Designing an antibody Fv against Cas2

How does a binder settle against a surface crowded with positive charge? This site on Cas2, a bacterial CRISPR-associated endoribonuclease, is largely helical and rich in arginine and lysine. These long, flexible side chains have greasy stems and charged tips that are costly to take out of water.

Target sequence: MIVLITYDITEPKRLTALHHFLKEFGLNTQKSVFECDIDEAGIRKIRTYCRDHLDIATDSVRIYKICSRCINKVILSGLGLKVTQLEYRII

Starting antibody: VH: QVQLVQSGAEVKKPGASVKVSCKAFGYTFTNYSTHWVRQAPGQGLEWVGWIYPRTGRTNYAQKFQGRVTMTRDTSISTAYMELSRLRSDDTAVYYCAREDPHGRSLDIWGQGTMVTVSS VL: DIQMTQSPSSVSASVGDRVTIACRASESIDTELNWYQQRPGKAPQLLIYAASSLASGVPSRFSGSGSGTDFTLTINSLQPEDFATYYCQQGYSDSPTFGGGTKLEIK

Co-folded model of the target and the binder:
Amino acid sequence: MIVLITYDITEPKRLTALHHFLKEFGLNTQKSVFECDIDEAGIRKIRTYCRDHLDIATDSVRIYKICSRCINKVILSGLGLKVTQLEYRII
Amino acid sequence: QVQLVQSGAEVKKPGASVKVSCKAFGYTFTNYSTHWVRQAPGQGLEWVGWIYPRTGRTNYAQKFQGRVTMTRDTSISTAYMELSRLRSDDTAVYYCAREDPHGRSLDIWGQGTMVTVSS
Amino acid sequence: DIQMTQSPSSVSASVGDRVTIACRASESIDTELNWYQQRPGKAPQLLIYAASSLASGVPSRFSGSGSGTDFTLTINSLQPEDFATYYCQQGYSDSPTFGGGTKLEIK
């Protein structure tokens, strides 16, 4: 399934670590946004990483599950990418 | 062999404290949260809390807030749970267990430590 | 906290029988429901994770199903070693909780 992961991490070392971790699961499609094609086990790993490594007082992460019918209706403006229709594009 | 080995049984008086140890074998201790779960005689399982050994981060069940402290020593792959101001209804077997992040499940359990609180 | 309610609290059955145990969560936990088996005098053992996935080494006569709030554990063709207490547990929240347990006894 496709998930959209958005985050706001206040400490640079935690931000860099989260970014490197999320590369295992998907693409950094915008600043502080990953789009991942993963299953429920992948989502559990990401949730557990966030629980164990992030500061709940200052950091936030949101995980949105995108249904298969909804992902084909994503509207792109500017330099935008999505996981299910990804082609490498140089603009 | 992947296993968790706990310290021996304890007998305590009301008002005292107890510290139970849980030593990890056969896996990278700092990669998995360690949970503590207790079971009073003839009763069900009750979650006490977890610790993530890499950071020392903890989360405790609301019932135990202010009375429980979970720590670890990463150099000897050992988790600890200390329960203070003991009372008779703290009499239970205390288990440690490893959380597998793949399932968010407790896949490896220690043998249990009996803590008896009596006057 | 997410409340977990198991039913029945006990069940009597014979070797070869099919037994079903129910677990209900007070709010949706998606599929993040685990089942444990505890034999008398022993530590619990993981039986099923993620509602329906068998843990390593668990016989195929065990199965789990459900999502949202309602979950079941089914044991087909009971064996003598299956007489134990079974617990459900939600792994959805950062503060997991257990059901009250179901004791499976020999009839």

Residues are numbered sequentially along each chain, not by an antibody scheme. Nothing here is measured: all structures and binding effects are computational predictions. Each round alters the best design so far, called the incumbent.

1. How does heavy-chain His102 to Tyr change binding? It boosts predicted binding, and the variant becomes the incumbent. Both residues lie against target Ala41 and Lys45 and make a backbone hydrogen bond to target Arg44. Next door, heavy-chain Pro101 gains a backbone hydrogen bond to target Thr48, so the larger ring may seat the loop better on the helix.

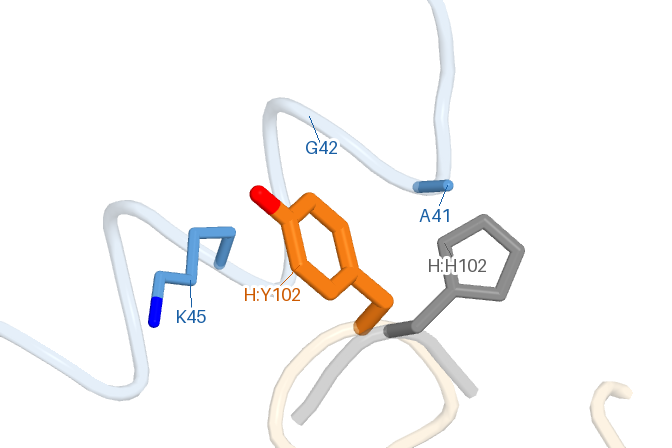
Heavy-chain His102 (gray) to Tyr (orange), beside target Ala41, Gly42 and Lys45 (blue). Here and below, any dashes link polar atoms that lie close in one sampled model; the text counts only contacts that most of the models share.

2. Would heavy-chain Thr55 to Tyr together with Arg57 to Phe strengthen the grip? No, the predicted grip is far weaker. Thr55 only grazes target Asp52 and His53, but Arg57 rests on Asp52 and hydrogen-bonds to the target backbone at Arg51 and Leu54. The variant cannot be placed reliably. A phenylalanine side chain cannot donate those bonds, though either mutation could be responsible.

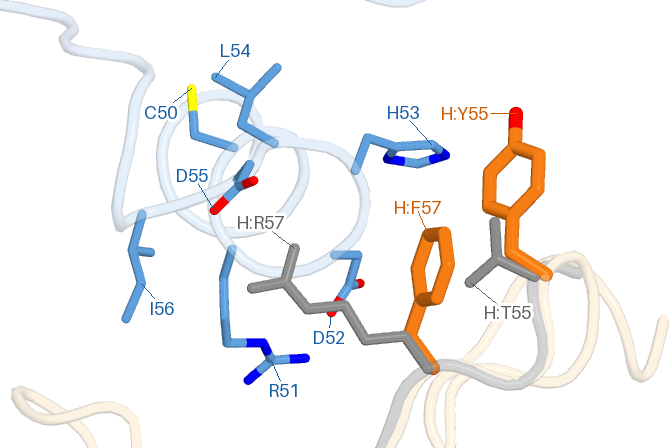
Heavy-chain Thr55 to Tyr and Arg57 to Phe, overlaid on the incumbent's pose near target Arg51 through Leu54.

3. Is heavy-chain Tyr102 to Glu likely to gain or lose affinity? It is predicted to lose affinity, so tyrosine stays. Glutamate keeps the backbone bond to target Arg44 and adds a salt bridge to target Lys45, but gives up contact with target Ala41. The ion pair apparently does not repay the loss of the ring's packing.

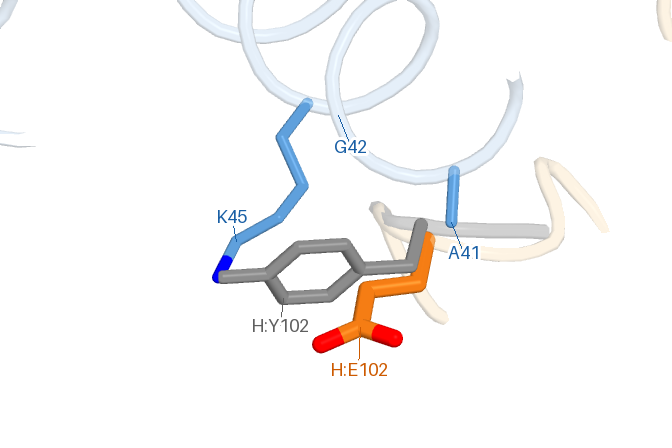
Heavy-chain Tyr102 to Glu, beside target Ala41 and Lys45.

4. Is heavy-chain Pro101 to Leu favourable or unfavourable for binding? The prediction is strongly unfavourable. Proline nestles against target Lys45 and Thr48, with a backbone hydrogen bond to the latter, while the leucine variant yields no dependable complex. Proline's compact ring may hold the loop in a shape that fits the helix.

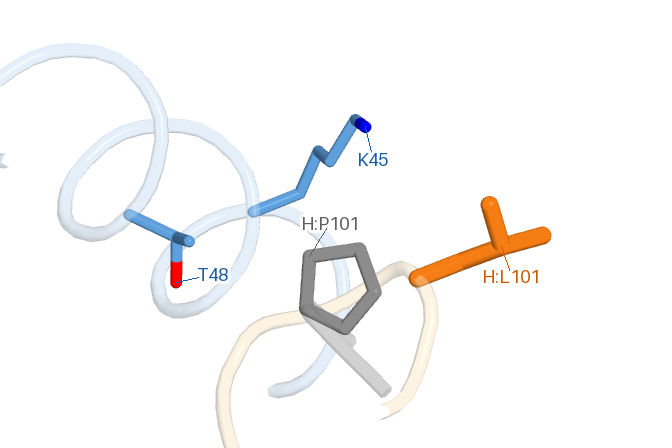
Heavy-chain Pro101 to Leu, overlaid on the incumbent's pose near target Lys45 and Thr48.

5. What do heavy-chain Pro101 to Arg and light-chain Asp94 to Ser do to binding? They sharply erode it in the prediction. The incumbent's proline touches target Lys45 and Thr48, and its aspartate lies along target Arg51; the new contacts are too uncertain to read. Losing proline could suffice, as round 4 suggests, but the serine's share is unknown.

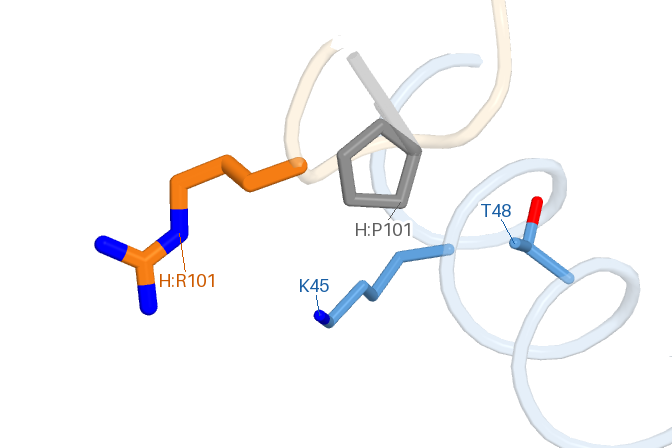
Heavy-chain Pro101 to Arg, overlaid on the incumbent's pose near target Lys45 and Thr48.

6. Would heavy-chain Glu99 to Trp tighten the hold on Cas2? No, the computed hold is much weaker. Glutamate forms a salt bridge with target Arg51, and the variant has no trustworthy bound arrangement. Tryptophan removes the negative charge and probably crowds the arginine as well.

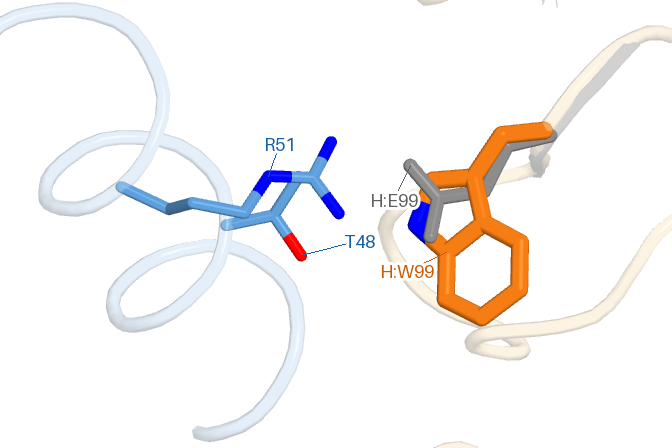
Heavy-chain Glu99 to Trp, overlaid on the incumbent's pose near target Thr48 and Arg51.

7. Should affinity rise or fall with heavy-chain Tyr102 to Met? It is expected to fall steeply. Tyrosine covers target Ala41 and Lys45, whereas the methionine variant finds no convincing placement. With histidine and tyrosine both workable, a flat ring seems to suit this spot, although the contacts do not explain why methionine costs more than glutamate.

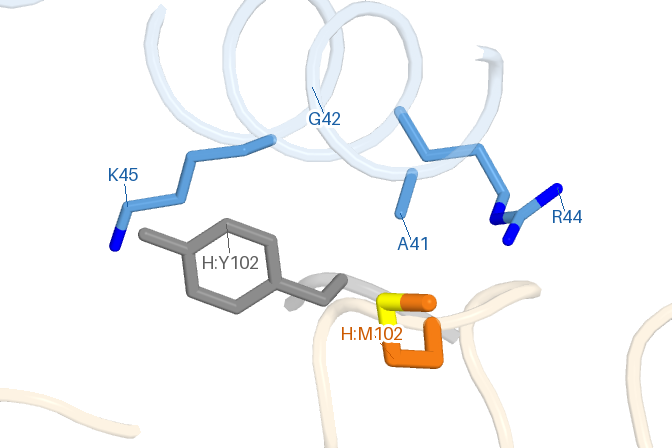
Heavy-chain Tyr102 to Met, overlaid on the incumbent's pose near target Ala41, Arg44 and Lys45.

8. Does heavy-chain Arg57 to Lys count for or against binding? It is predicted to be favourable, and lysine joins the incumbent. Like arginine, it leans on target Asp52 and hydrogen-bonds to the target backbone at Arg51 and Leu54. A positive donor generally suits the exposed carbonyls where a helix ends. The unchanged contacts leave lysine's advantage unexplained.

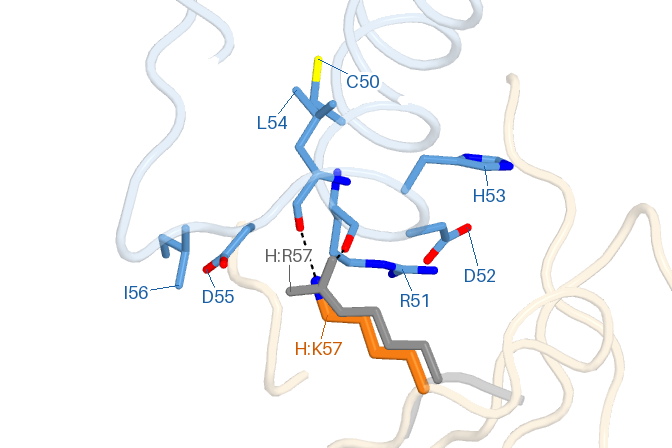
Heavy-chain Arg57 to Lys, beside target Arg51, Asp52 and Leu54.

9. With heavy-chain Lys57 in place, how does heavy-chain Glu99 to Trp affect binding? It again severely erodes predicted binding. The salt bridge to target Arg51 cannot form, and no reliable complex emerges. The lysine evidently does not make up for that loss.

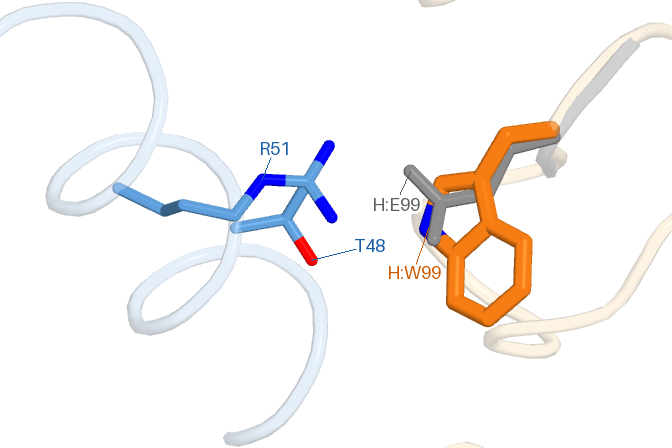
Heavy-chain Glu99 to Trp, overlaid on the incumbent's pose beside target Thr48 and Arg51.

10. Would heavy-chain Arg54 to Ser plus Gly103 to Ser strengthen the grip? Yes, the modelled grip is stronger, and both serines are carried forward. Arg54 only brushes target His53, and its replacement has no lasting contact. Position 103 skims target Arg44 before and after. Shedding a positive charge near a basic site could help, as could stiffening a loop, but these faint contacts settle nothing and neither mutation is tested alone.

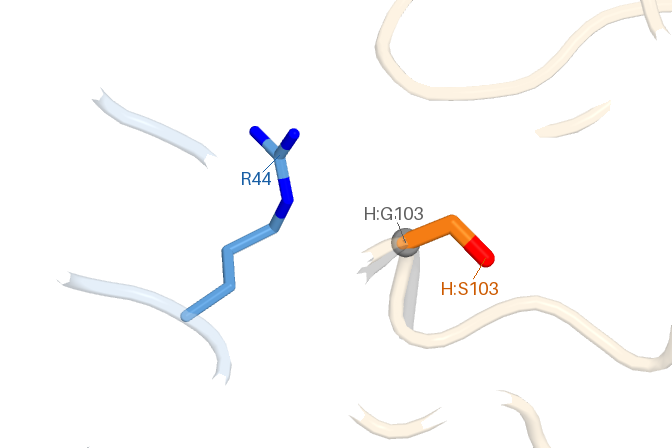
Heavy-chain Gly103 to Ser, beside target Arg44.

11. Is heavy-chain Lys57 to Trp likely to gain or lose affinity? A large loss is predicted. Tryptophan still rests on target Asp52, but the hydrogen bonds to the target backbone at Arg51 and Leu54 disappear. This suggests that the position needs a slender, charged donor and that packing alone is insufficient.

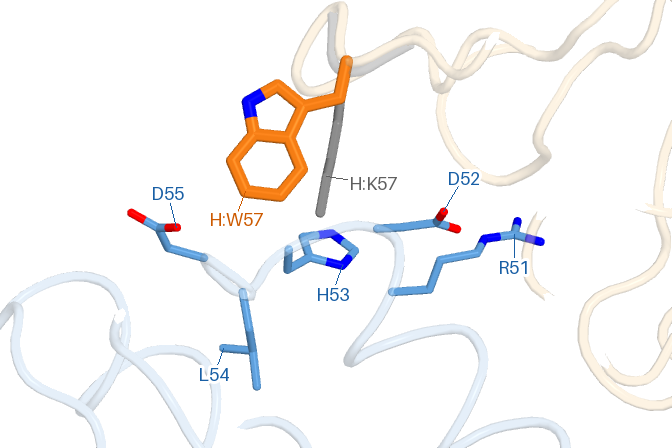
Heavy-chain Lys57 to Trp, beside target Arg51, Asp52 and Leu54.

12. Is heavy-chain Arg104 to Phe favourable or unfavourable? It is computed to be highly unfavourable. Although close to the like charges of target Arg47 and Arg51, this arginine lies against target Arg44 and Arg47 and hydrogen-bonds to Thr48. The phenylalanine variant cannot be positioned with confidence. Arginine's packing and polar bond probably outweigh the repulsion.

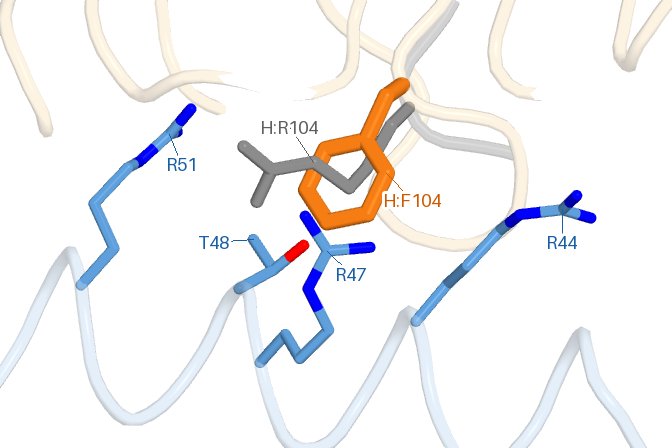
Heavy-chain Arg104 to Phe, among target Arg44, Arg47, Thr48 and Arg51.

13. How do heavy-chain Tyr52 to Trp and light-chain Ala50 to Trp alter binding? They greatly erode predicted binding. The tyrosine sits against target Asp52 and His53 and hydrogen-bonds to the histidine, while the alanine scarcely reaches target Arg44. The variant's placement is unresolved. A lost hydroxyl or excess bulk at either position could be the cause.

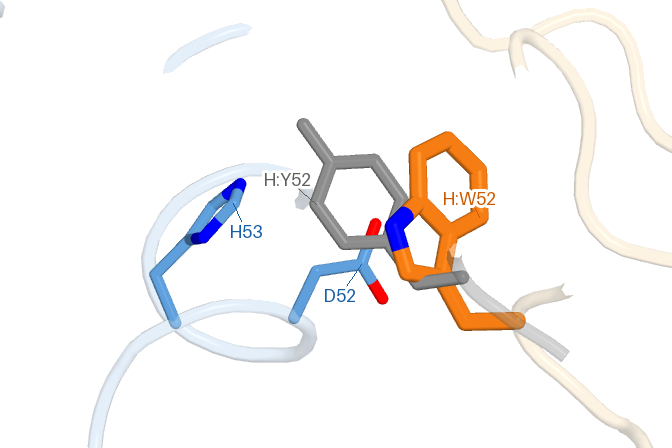
Heavy-chain Tyr52 to Trp, beside target Asp52 and His53.

14. Would heavy-chain Trp50 to Asn with light-chain Asp94 to Trp firm up the grip? No, the predicted grip weakens. The new tryptophan keeps the aspartate's contact with target Arg51 and reaches target Ile56, but asparagine only grazes Arg51 and Asp52, where Trp50 pressed against Arg51. Heavy-chain Ser33 loses its hydrogen bond to Arg51, heavy-chain Pro101 loses a backbone bond with target Lys45, and heavy-chain Glu99 nears the like charge of target Asp52. The pair seems to disturb the fit around Arg51, though the two effects cannot be separated.

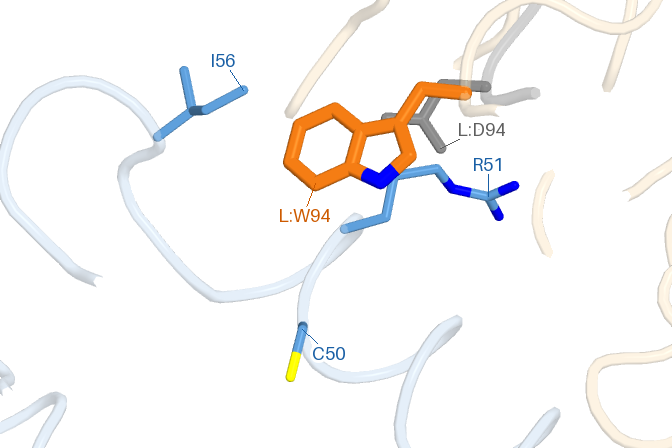
Light-chain Asp94 to Trp, beside target Cys50, Arg51 and Ile56.

15. Does light-chain Ala50 to Glu stand to gain or lose affinity? It is expected to lose affinity, and the incumbent stands. Alanine hardly meets target Arg44, whereas glutamate lies against it and forms a salt bridge. However, heavy-chain Pro101 loses its backbone bond with target Lys45, so the new pairing may shift how the antibody sits on the helix.

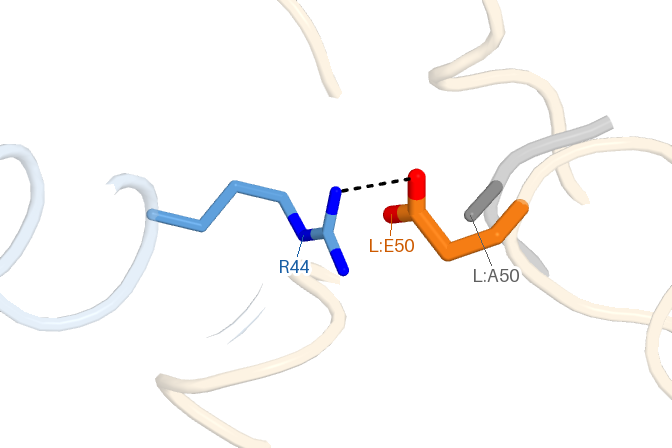
Light-chain Ala50 to Glu, beside target Arg44.

The best design overall comes from round 10 and carries heavy-chain Arg54 to Ser, Arg57 to Lys, His102 to Tyr and Gly103 to Ser. Its predicted binding is far better than that of the starting antibody, with moderate confidence in the modelled interface.

Final sequence: VH: QVQLVQSGAEVKKPGASVKVSCKAFGYTFTNYSTHWVRQAPGQGLEWVGWIYPSTGKTNYAQKFQGRVTMTRDTSISTAYMELSRLRSDDTAVYYCAREDPYSRSLDIWGQGTMVTVSS VL: DIQMTQSPSSVSASVGDRVTIACRASESIDTELNWYQQRPGKAPQLLIYAASSLASGVPSRFSGSGSGTDFTLTINSLQPEDFATYYCQQGYSDSPTFGGGTKLEIK

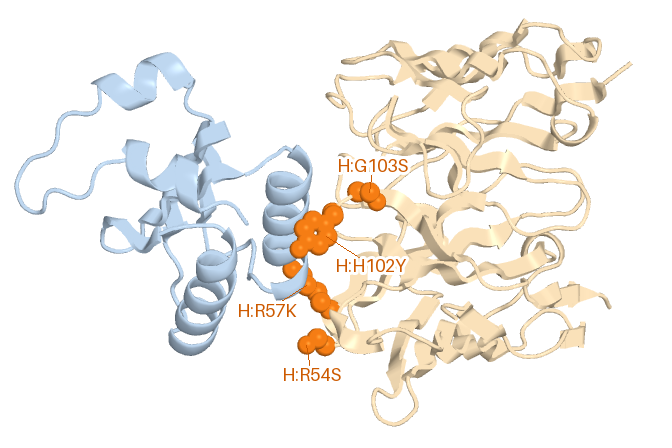
The whole final complex, with Cas2 pale blue, the antibody pale orange and side chains that differ from the start as orange spheres.

Against the target helix from Ala41 to Thr48, the predictions favour a heavy-chain loop with proline at 101, an aromatic ring at 102 (tyrosine over histidine) and arginine at 104, despite the nearby positive charge. Light-chain Glu32 and Tyr92 engage target Arg47, but are untested.

Around target Arg51, they favour an acid at heavy-chain 99 and keeping heavy-chain Trp50 and light-chain Asp94. At the helix end, they favour a slim positive donor at heavy-chain 57, preferably lysine, with heavy-chain Tyr52 bonding to target His53. The evidence for Trp50, Asp94, Tyr52 and the two new serines comes only from paired mutations.

The predictions argue against trading charged hydrogen-bonding partners for bulky aromatics, or replacing the loop's rings with flexible chains. They also caution against adding acids just because the site is basic: both new salt bridges come with a lost contact and weaker predicted binding.